# Fitting a nanobody to a CENP-V/GFA domain-containing protein

The site on this CENP-V/GFA domain-containing protein posed a mixed chemical problem. Its strands and loops presented proline rings, valines and aromatic side chains, which benefit from being shielded from water, beside polar groups that need new hydrogen-bond partners when water is displaced. A binder had to accommodate both kinds of surface without crowding either.

Target sequence: MSEEVTATCLCGAVRISCGKPVGPGGYCHCEDCRKSTGSAFGVNIPFEVGEFRVISGEVGSFTKTADSGNELTRHFCSKCGSPLYGTSPQHPGRVYVKAGIIDQPSLVRPASQSWCQSKVEWSAIDPGLLSYPRGTN

Starting nanobody sequence: EVQLVESGGGLVQPGGSLTLSCAASGFTFSSFVMAWYRQAPGKKRELVAGIDSSGSTYYMDSVKGRFTISRDNAKNSVYLQMNSLRAEDTAVYYCAAFDLTGPRPSAYWGQGTLVTVSS

This is the structural model for those sequences.
């Protein structure tokens, strides 16, 4: 299909066929997203696990249990360290791809922001986005 | 080869109970997240309940307090106890298995078992 989304890490070693987004995605201001990306926030686009395929490259992973008890596994390129995608047992049919590695940026448009209570003061994002003090679910 | 086989579906009156079972083979059952999904005619498939490798459970809001998911790793089986059934619970129920921590997240599905709640 012409609307298939792909993703590539910085060094090109990891290539991913993502499928079609199952929602617009959003920004996450939680501390774990800031630390795992080295940014003021993470930006995540949801895809269906069944359409998601890592085509090439070696992927590392790190699993952390949040204070809420929710487990999240974050995946990254073993060669260049690019953050790639995350999975969680709470949404087992979903995989959350970092928007920054998506090869077709015009096909994604994040529409919400979560964990706004953890937002760093120097980060400014469109106040018209649908905003949540904590997780969206 | 991964196989998931559901059983226990049937016709039941409102307020009744059913237990769905899913027998799994072809993978390391204890490391996978197991889940039940359902699909009513004309609707999208939706997550009903899930249970991770540690035994932590998750439920959609409309079934909390009525449905219970459990797993038996020794028997490679996952169960859904459905109580206080309502007409809106009528759907084909699918067992699903997810590998979420490996380098290639993947999903496997059973063929489904029909639950009809009707007087």
């Amino acid at each position: 299909m012409s609307e298939e989304v792909t993703a590539t890490c910085l060094c090109g070693a990891v290539r991913i066929s993502c499928g079609k987004p199952v929602g617009p995605g959003g920004y996450c201001h939680c501390e774990d997203c800031r630390k795992s990306t080295g940014s003021a926030f993470g930006v995540n686009i949801p895809f269906e696990v069944g359409e998601f395929r890592v085509i090439s490259g070696e992927v590392g992973s790190f699993t952390k249990t949040a204070d809420s008890g929710n487990e999240l596994t974050r995946h990254f390129c073993s060669k260049c360290g690019s953050p790639l995608y995350g999975t969680s047992p709470q949404h087992p049919g979903r995989v959350y791809v970092k928007a920054g590695i998506i090869d077709q940026p015009s096909l994604v448009r994040p529409a919400s922001q979560s964990w706004c209570q953890s937002k760093v003061e120097w980060s400014a994002i469109d106040p018209g986005l649908l905003s949540y003090p904590r997780g969206t679910n | 080869e991964v196989q998931l086989v559901e059983s226990g579906g049937g016709l039941v009156q409102p307020g009744g109970s059913l237990t769905l079972s899913c027998a799994a083979s072809g993978f390391t059952f204890s490391s996978f997240v197991m889940a039940w999904y359902r699909q009513a005619p004309g609707k999208k498939r939706e997550l009903v309940a899930g249970i991770d490798s540690s035994g932590s459970t998750y439920y959609m809001d409309s079934v909390k307090g009525r449905f219970t998911i459990s797993r038996d790793n020794a028997k490679n089986s996952v169960y859904l106890q459905m109580n206080s059934l309502r007409a809106e619970d009528t759907a084909v129920y699918y067992c699903a298995a997810f590998d979420l921590t490996g380098p290639r997240p993947s999903a496997y599905w059973g063929q489904g078992t029909l639950v009809t709640v009707s007087s």

All structures and binding effects described here were computed, and none is an experimental finding. Residues are numbered sequentially along each chain, without an antibody numbering scheme.

In the starting model, the binder's Val33 in CDR1, Leu47 in the framework, Asp52 and Tyr58 in CDR2, and Phe98 and Leu100 in CDR3 gathered around the target loop running from Pro89 to Gly93. Further along CDR3, residues 103 to 107 met the target's Val49, Phe52, Val54, Tyr85 and Thr87. Each trial made one substitution in the parent sequence, meaning the best design up to that point, and was judged against it.

## Trial 1: Ser56 to Arg

Changing Ser56 to Arg in CDR2 was favored by the calculation. Serine had made no lasting contact with the target, whereas arginine lay against target Gly69 and hydrogen-bonded to its backbone. The longer side chain may have helped by spanning a gap that serine could not. Arg56 entered the parent sequence.

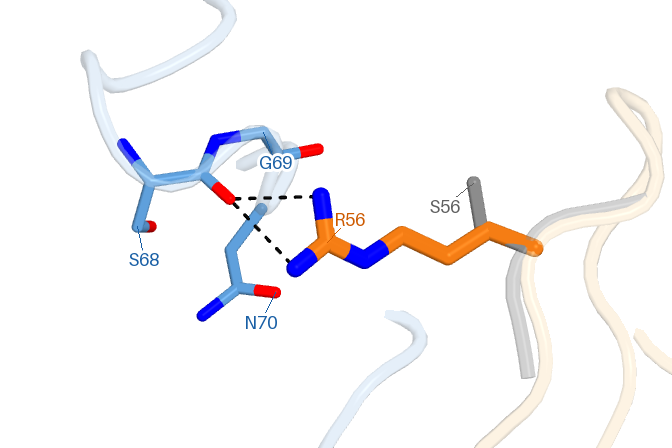
Binder Ser56 to Arg, with the old side chain in gray, the new one in orange, and target Ser68, Gly69 and Asn70 in blue. These views use one predicted model apiece and draw its polar contacts as dashes; a bond that most other predictions lack is treated as absent in the text.

## Trial 2: Arg104 to Asn

The calculation favored Arg104 to Asn in CDR3, and the substitution was kept. Both residues touched target Val54 and hydrogen-bonded to its backbone, while the neighboring binder Pro105 gained a contact with target Val95. A compact amide can supply such a bond with less flexibility to lose than arginine, and perhaps it let the loop settle more closely.

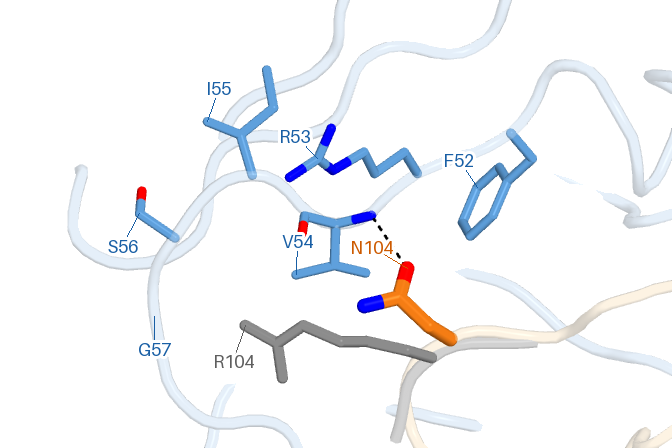
Binder Arg104 to Asn beside the target stretch from Phe52 to Gly57.

## Trial 3: Asn104 to Phe

Asn104 to Phe was strongly disfavored, so asparagine stayed. The variant could not be placed reliably on the target, leaving its contacts unknown. A phenyl ring cannot replace the side-chain hydrogen bond to target Val54, and its rigid bulk may also have been hard to accommodate.

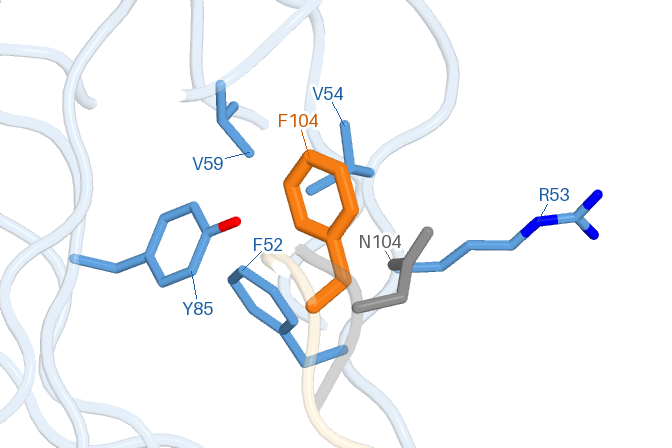
Binder Asn104 to Phe, laid onto the parent's pose, with target Phe52, Arg53, Val54, Val59 and Tyr85.

## Trial 4: Asp52 to Tyr

In CDR2, Asp52 to Tyr was disfavored by a wide margin and was dropped. Aspartate had rested against target Pro89, but the tyrosine variant gave no dependable binding arrangement. One possible reading was that the space beside this proline was too small for an aromatic ring.

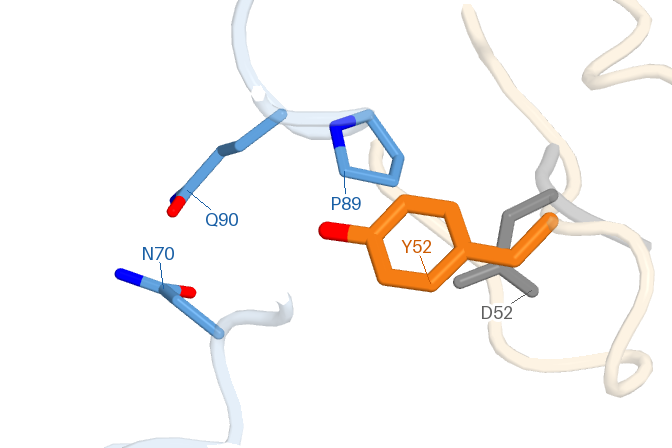
Binder Asp52 to Tyr near target Asn70, Pro89 and Gln90.

## Trial 5: Pro103 to Arg

Pro103 to Arg in CDR3 was favored and became part of the parent sequence. Proline's backbone had hydrogen-bonded to target Tyr85. Arginine preserved that bond, added packing against target Val54 and formed a hydrogen bond to the backbone of target Gly57, although binder Val33 lost touch with target Pro92. Arginine's hydrocarbon stem and polar tip appeared to suit a spot where a valine lay near accessible backbone.

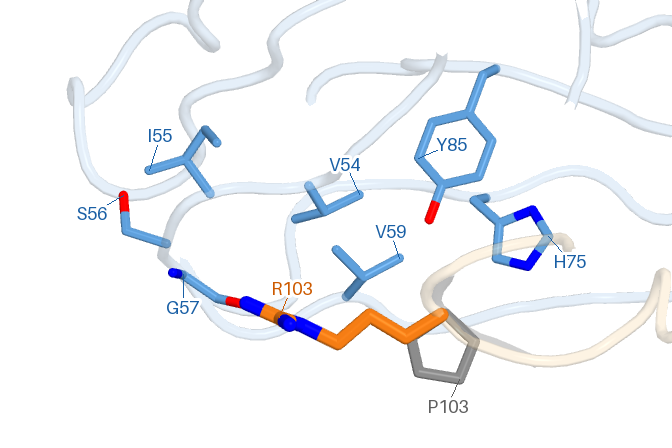
Binder Pro103 to Arg among target residues including Val54, Gly57 and Tyr85.

## Trial 6: Arg103 to Tyr

The calculation was essentially indifferent to Arg103 to Tyr, and arginine was retained. Tyrosine kept the contacts with target Val54 and Tyr85, and traded the Gly57 bond for packing against Val59. Binder Val33 regained target Pro92 as binder Leu47 lost it, and the backbone bonds that the parent's Thr101 and Gly102 made to target His75 disappeared. The added packing may have offset these losses.

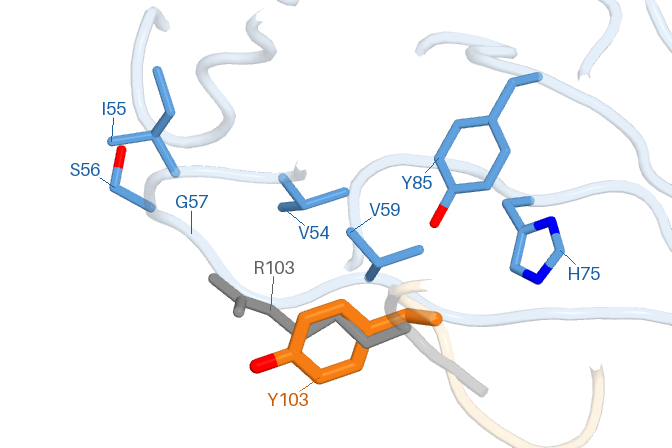
Binder Arg103 to Tyr with target Val54, Gly57, Val59, His75 and Tyr85.

## Trial 7: Arg103 to Glu

Arg103 to Glu was disfavored by the calculation and set aside. Glutamate held the backbone bond to target Tyr85 and touched Val59, but gave up Val54 and Gly57. Binder Thr101 also lost its bond to target His75. A carboxylate cannot donate a hydrogen bond to a backbone carbonyl and is costly to remove from water, which probably made it a poor match here.

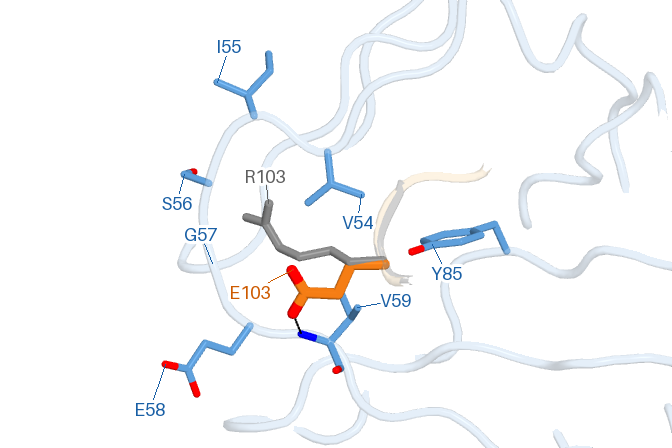
Binder Arg103 to Glu alongside target Val54 through Val59 and Tyr85.

## Trial 8: Val33 to Trp

The calculation heavily disfavored Val33 to Trp in CDR1, and valine remained. Valine had sat against target Pro89, whereas no trustworthy model of the complex emerged with tryptophan. Crowding of the target loop by the much larger indole ring was a plausible cause, though there were no contacts to confirm it.

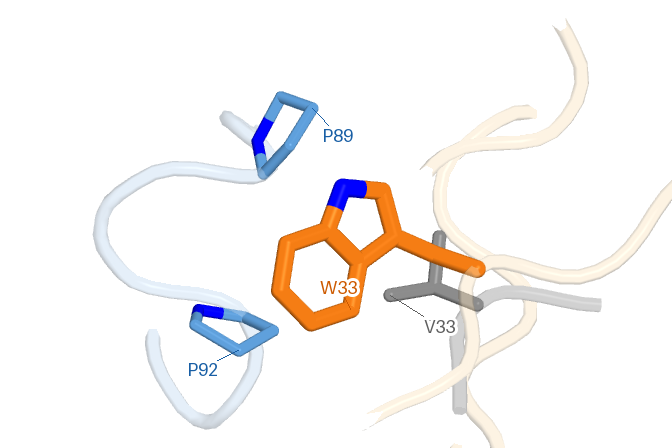
Binder Val33 to Trp next to target Pro89 and Pro92.

## Trial 9: Gly102 to Val

Gly102 to Val in CDR3 was neither favored nor disfavored, leaving the parent sequence unchanged. Either residue hydrogen-bonded to target His75 through its backbone, and the valine side chain found nothing new to touch. The position seemed to contribute through its main chain.

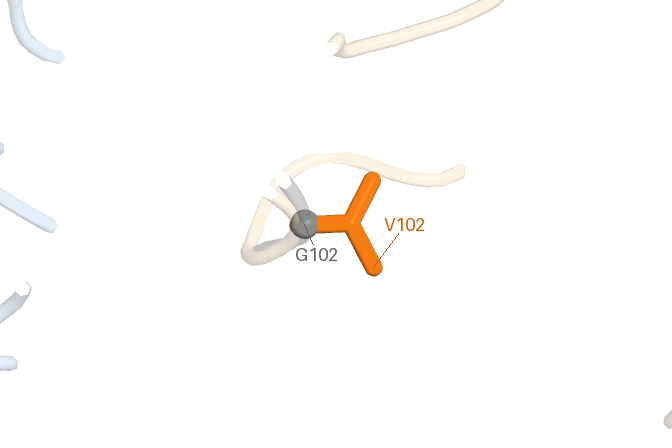
Binder Gly102 to Val, with no target residue close enough to be drawn.

## Trial 10: Thr101 to Arg

Thr101 to Arg, also in CDR3, came out about level with the parent sequence and was not adopted. The backbone bond to target His75 persisted, and arginine added a salt bridge to target Glu71. Binder Arg56 also packed against target Gly69, a contact that came and went between models. Surface salt bridges often barely repay the cost of dehydrating and ordering their partners, which could explain the lack of gain.

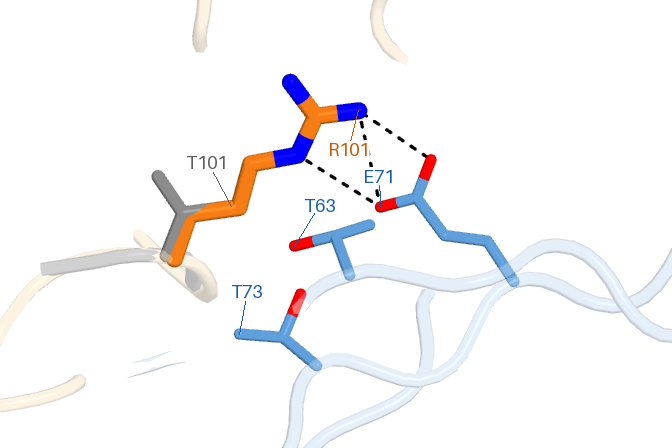
Binder Thr101 to Arg with target Thr63, Glu71 and Thr73.

## Trial 11: Arg56 to Asn

Arg56 to Asn made no clear difference to the calculation, so arginine stayed in CDR2. Asparagine, like arginine, hydrogen-bonded to the backbone of target Gly69. That a neutral amide did about as well suggested that positive charge was unnecessary here.

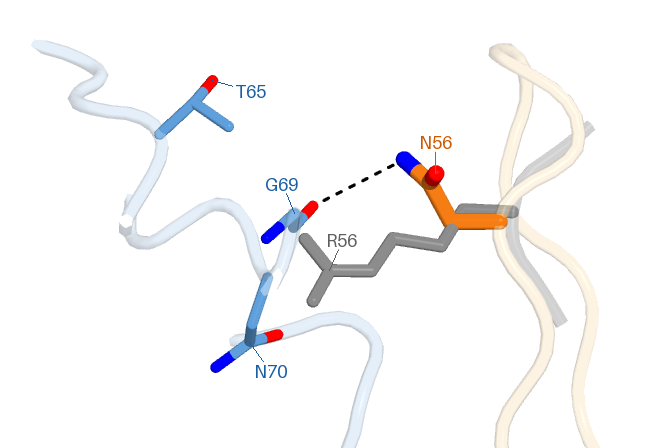
Binder Arg56 to Asn near target Thr65, Gly69 and Asn70.

## Trial 12: Arg56 to His

With Arg56 to His, the calculation again showed no real preference, and the parent sequence stood. Histidine lost the bond to target Gly69 and made no persistent contact in its place. That bond alone therefore could not account for arginine's advantage over serine, which the contacts left unexplained.

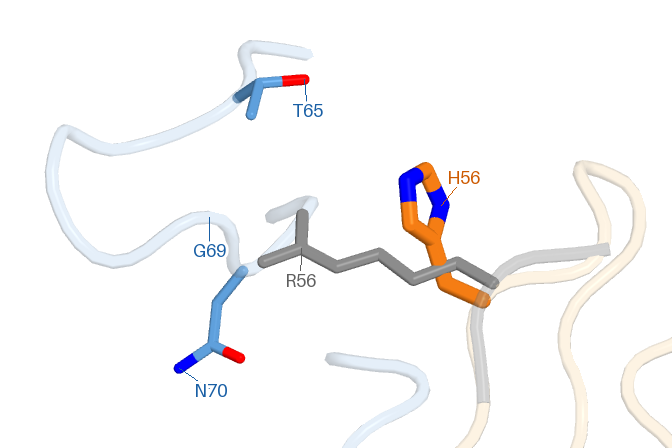
Binder Arg56 to His beside target Thr65, Gly69 and Asn70.

## Trial 13: Leu100 to Phe

Leu100 to Phe in CDR3 was disfavored and was not carried forward. Both side chains lay against target Thr87 and Pro92, but phenylalanine lost the backbone hydrogen bond to Thr87. Binder Thr101 and Gly102 also let go of target His75, and binder Pro105 exchanged target Tyr85 for Val49. The larger ring apparently shifted CDR3 enough to disturb its main-chain bonding.

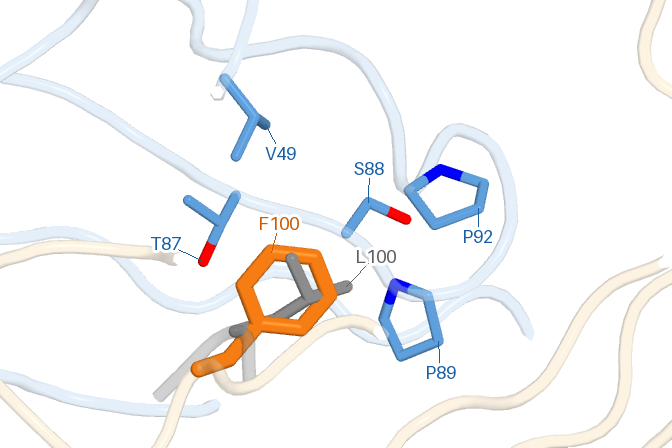
Binder Leu100 to Phe with target Val49, Thr87, Ser88, Pro89 and Pro92.

## Trial 14: Val33 to Leu

The calculation disfavored Val33 to Leu, so valine was kept. Leucine reached target Pro92 as well as Pro89, but binder Asp52 lost its own contact with Pro89. Together with the tryptophan result, this suggested a tight space in which extra bulk came at a neighbor's expense.

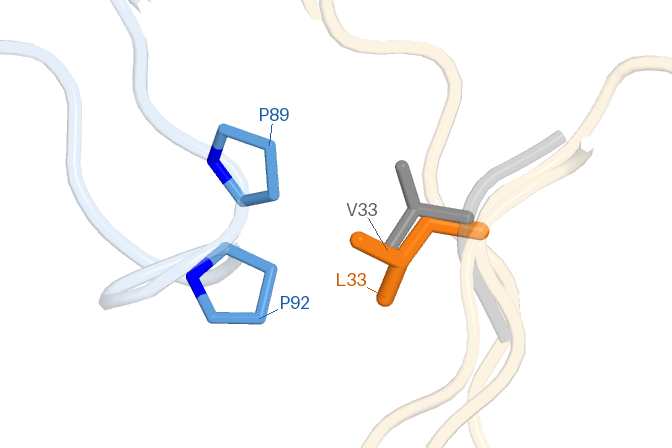
Binder Val33 to Leu beside target Pro89 and Pro92.

## Trial 15: Phe98 to Met

Near the start of CDR3, Phe98 to Met was disfavored and discarded. Methionine touched target Pro92 and Gly93 just as phenylalanine had, so the contacts did not explain the result. A flat, rigid ring may simply have covered the proline and glycine better than a flexible chain.

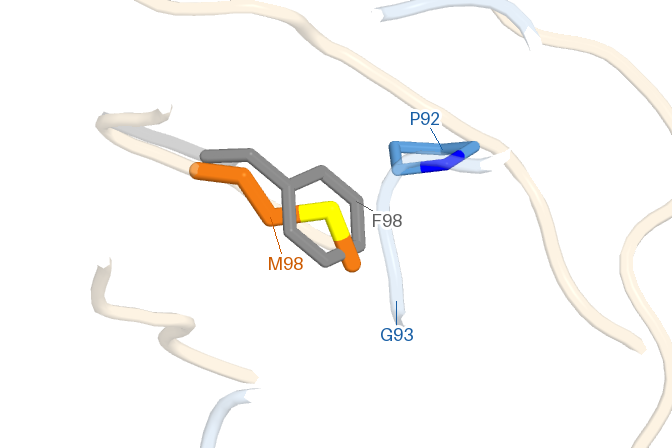
Binder Phe98 to Met with target Pro92 and Gly93.

## Trial 16: Tyr58 to Glu

Tyr58 to Glu in CDR2 was disfavored by the calculation, and tyrosine remained. Tyrosine had covered target Pro89 and Gln90, whereas glutamate reached only Gln90. A new contact between binder Pro105 and target Val49 did not compensate. Aromatic faces pair well with proline rings, and losing that pairing was the likely cost.

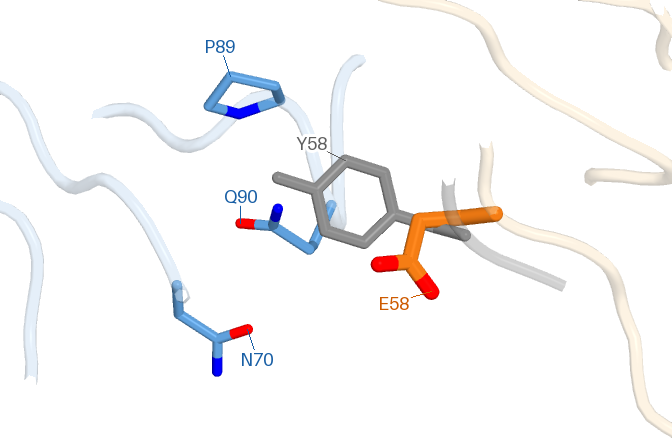
Binder Tyr58 to Glu near target Asn70, Pro89 and Gln90.

## Trial 17: Arg103 to Leu

The calculation disfavored Arg103 to Leu, leaving arginine in place. Like tyrosine, leucine touched target Val54 and Val59, kept the Tyr85 bond and lacked the Gly57 bond, so these contacts did not explain why it fared worse. Elsewhere, binder Val33 and Pro105 gained target Pro92 and Val49, respectively, while binder Leu47 lost Pro92. Binder Leu100 also lost its packing and backbone bond with target Thr87, a change not seen with tyrosine and possibly the deciding one.

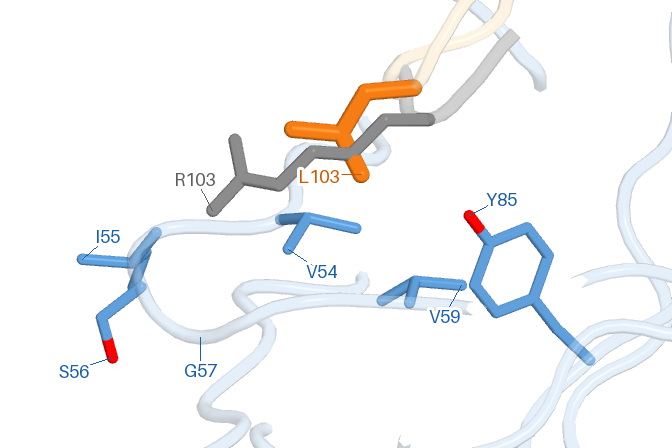
Binder Arg103 to Leu among target residues including Val54, Gly57, Val59 and Tyr85.

## The resulting design

The best design combined Ser56 to Arg, Arg104 to Asn and Pro103 to Arg. The calculation strongly favored it over the starting nanobody, and its interface was predicted with moderate confidence.

Final sequence: EVQLVESGGGLVQPGGSLTLSCAASGFTFSSFVMAWYRQAPGKKRELVAGIDSSGRTYYMDSVKGRFTISRDNAKNSVYLQMNSLRAEDTAVYYCAAFDLTGRNPSAYWGQGTLVTVSS

Its model also showed the binder's framework Tyr37 hydrogen-bonding to the backbone of target Gly93, and binder Asn104 resting against target Arg53 as well as Val54.

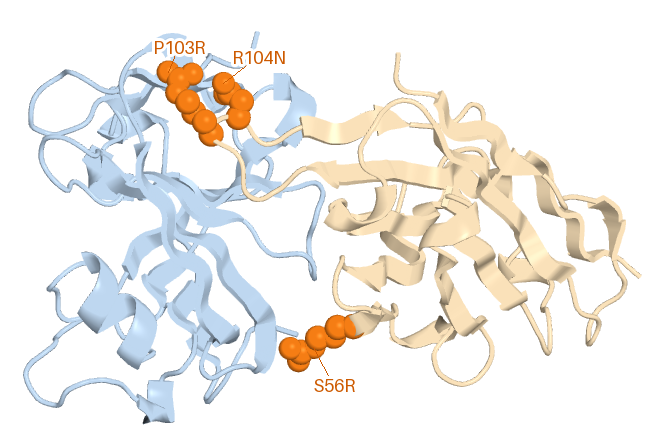
The whole final complex, with the target in pale blue, the binder in pale orange, and the side chains of binder Arg56, Arg103 and Asn104 as orange spheres.

## What this target wants from a binder

Around the target loop from Pro89 to Gly93, the predictions favored a close fit: aromatic rings at binder positions 58 and 98, compact residues such as Val33 and Asp52, and leucine at 100. Enlarging residue 33, 52 or 100, or giving up either ring, weakened predicted binding.

Along CDR3, the preferred model had backbone hydrogen bonds from binder residues 100 to 103 to target Thr87, His75 and Tyr85, with binder Pro105 seated against target Phe52, Tyr85, Thr87 and Val95. The predictions favored a small hydrogen-bonding side chain at binder position 104 and strongly disfavored phenylalanine there. At 103 they favored a large residue with a polar tip, arginine or tyrosine, over proline, glutamate or leucine.

Other binder positions were more forgiving. Arginine was favored over serine at 56, with asparagine and histidine about as good, while neither a salt bridge from 101 nor a valine at 102 improved predicted binding. Overall, the predictions favored side chains that fitted the available space and left the CDR3 backbone bonded to the target, especially at target Thr87.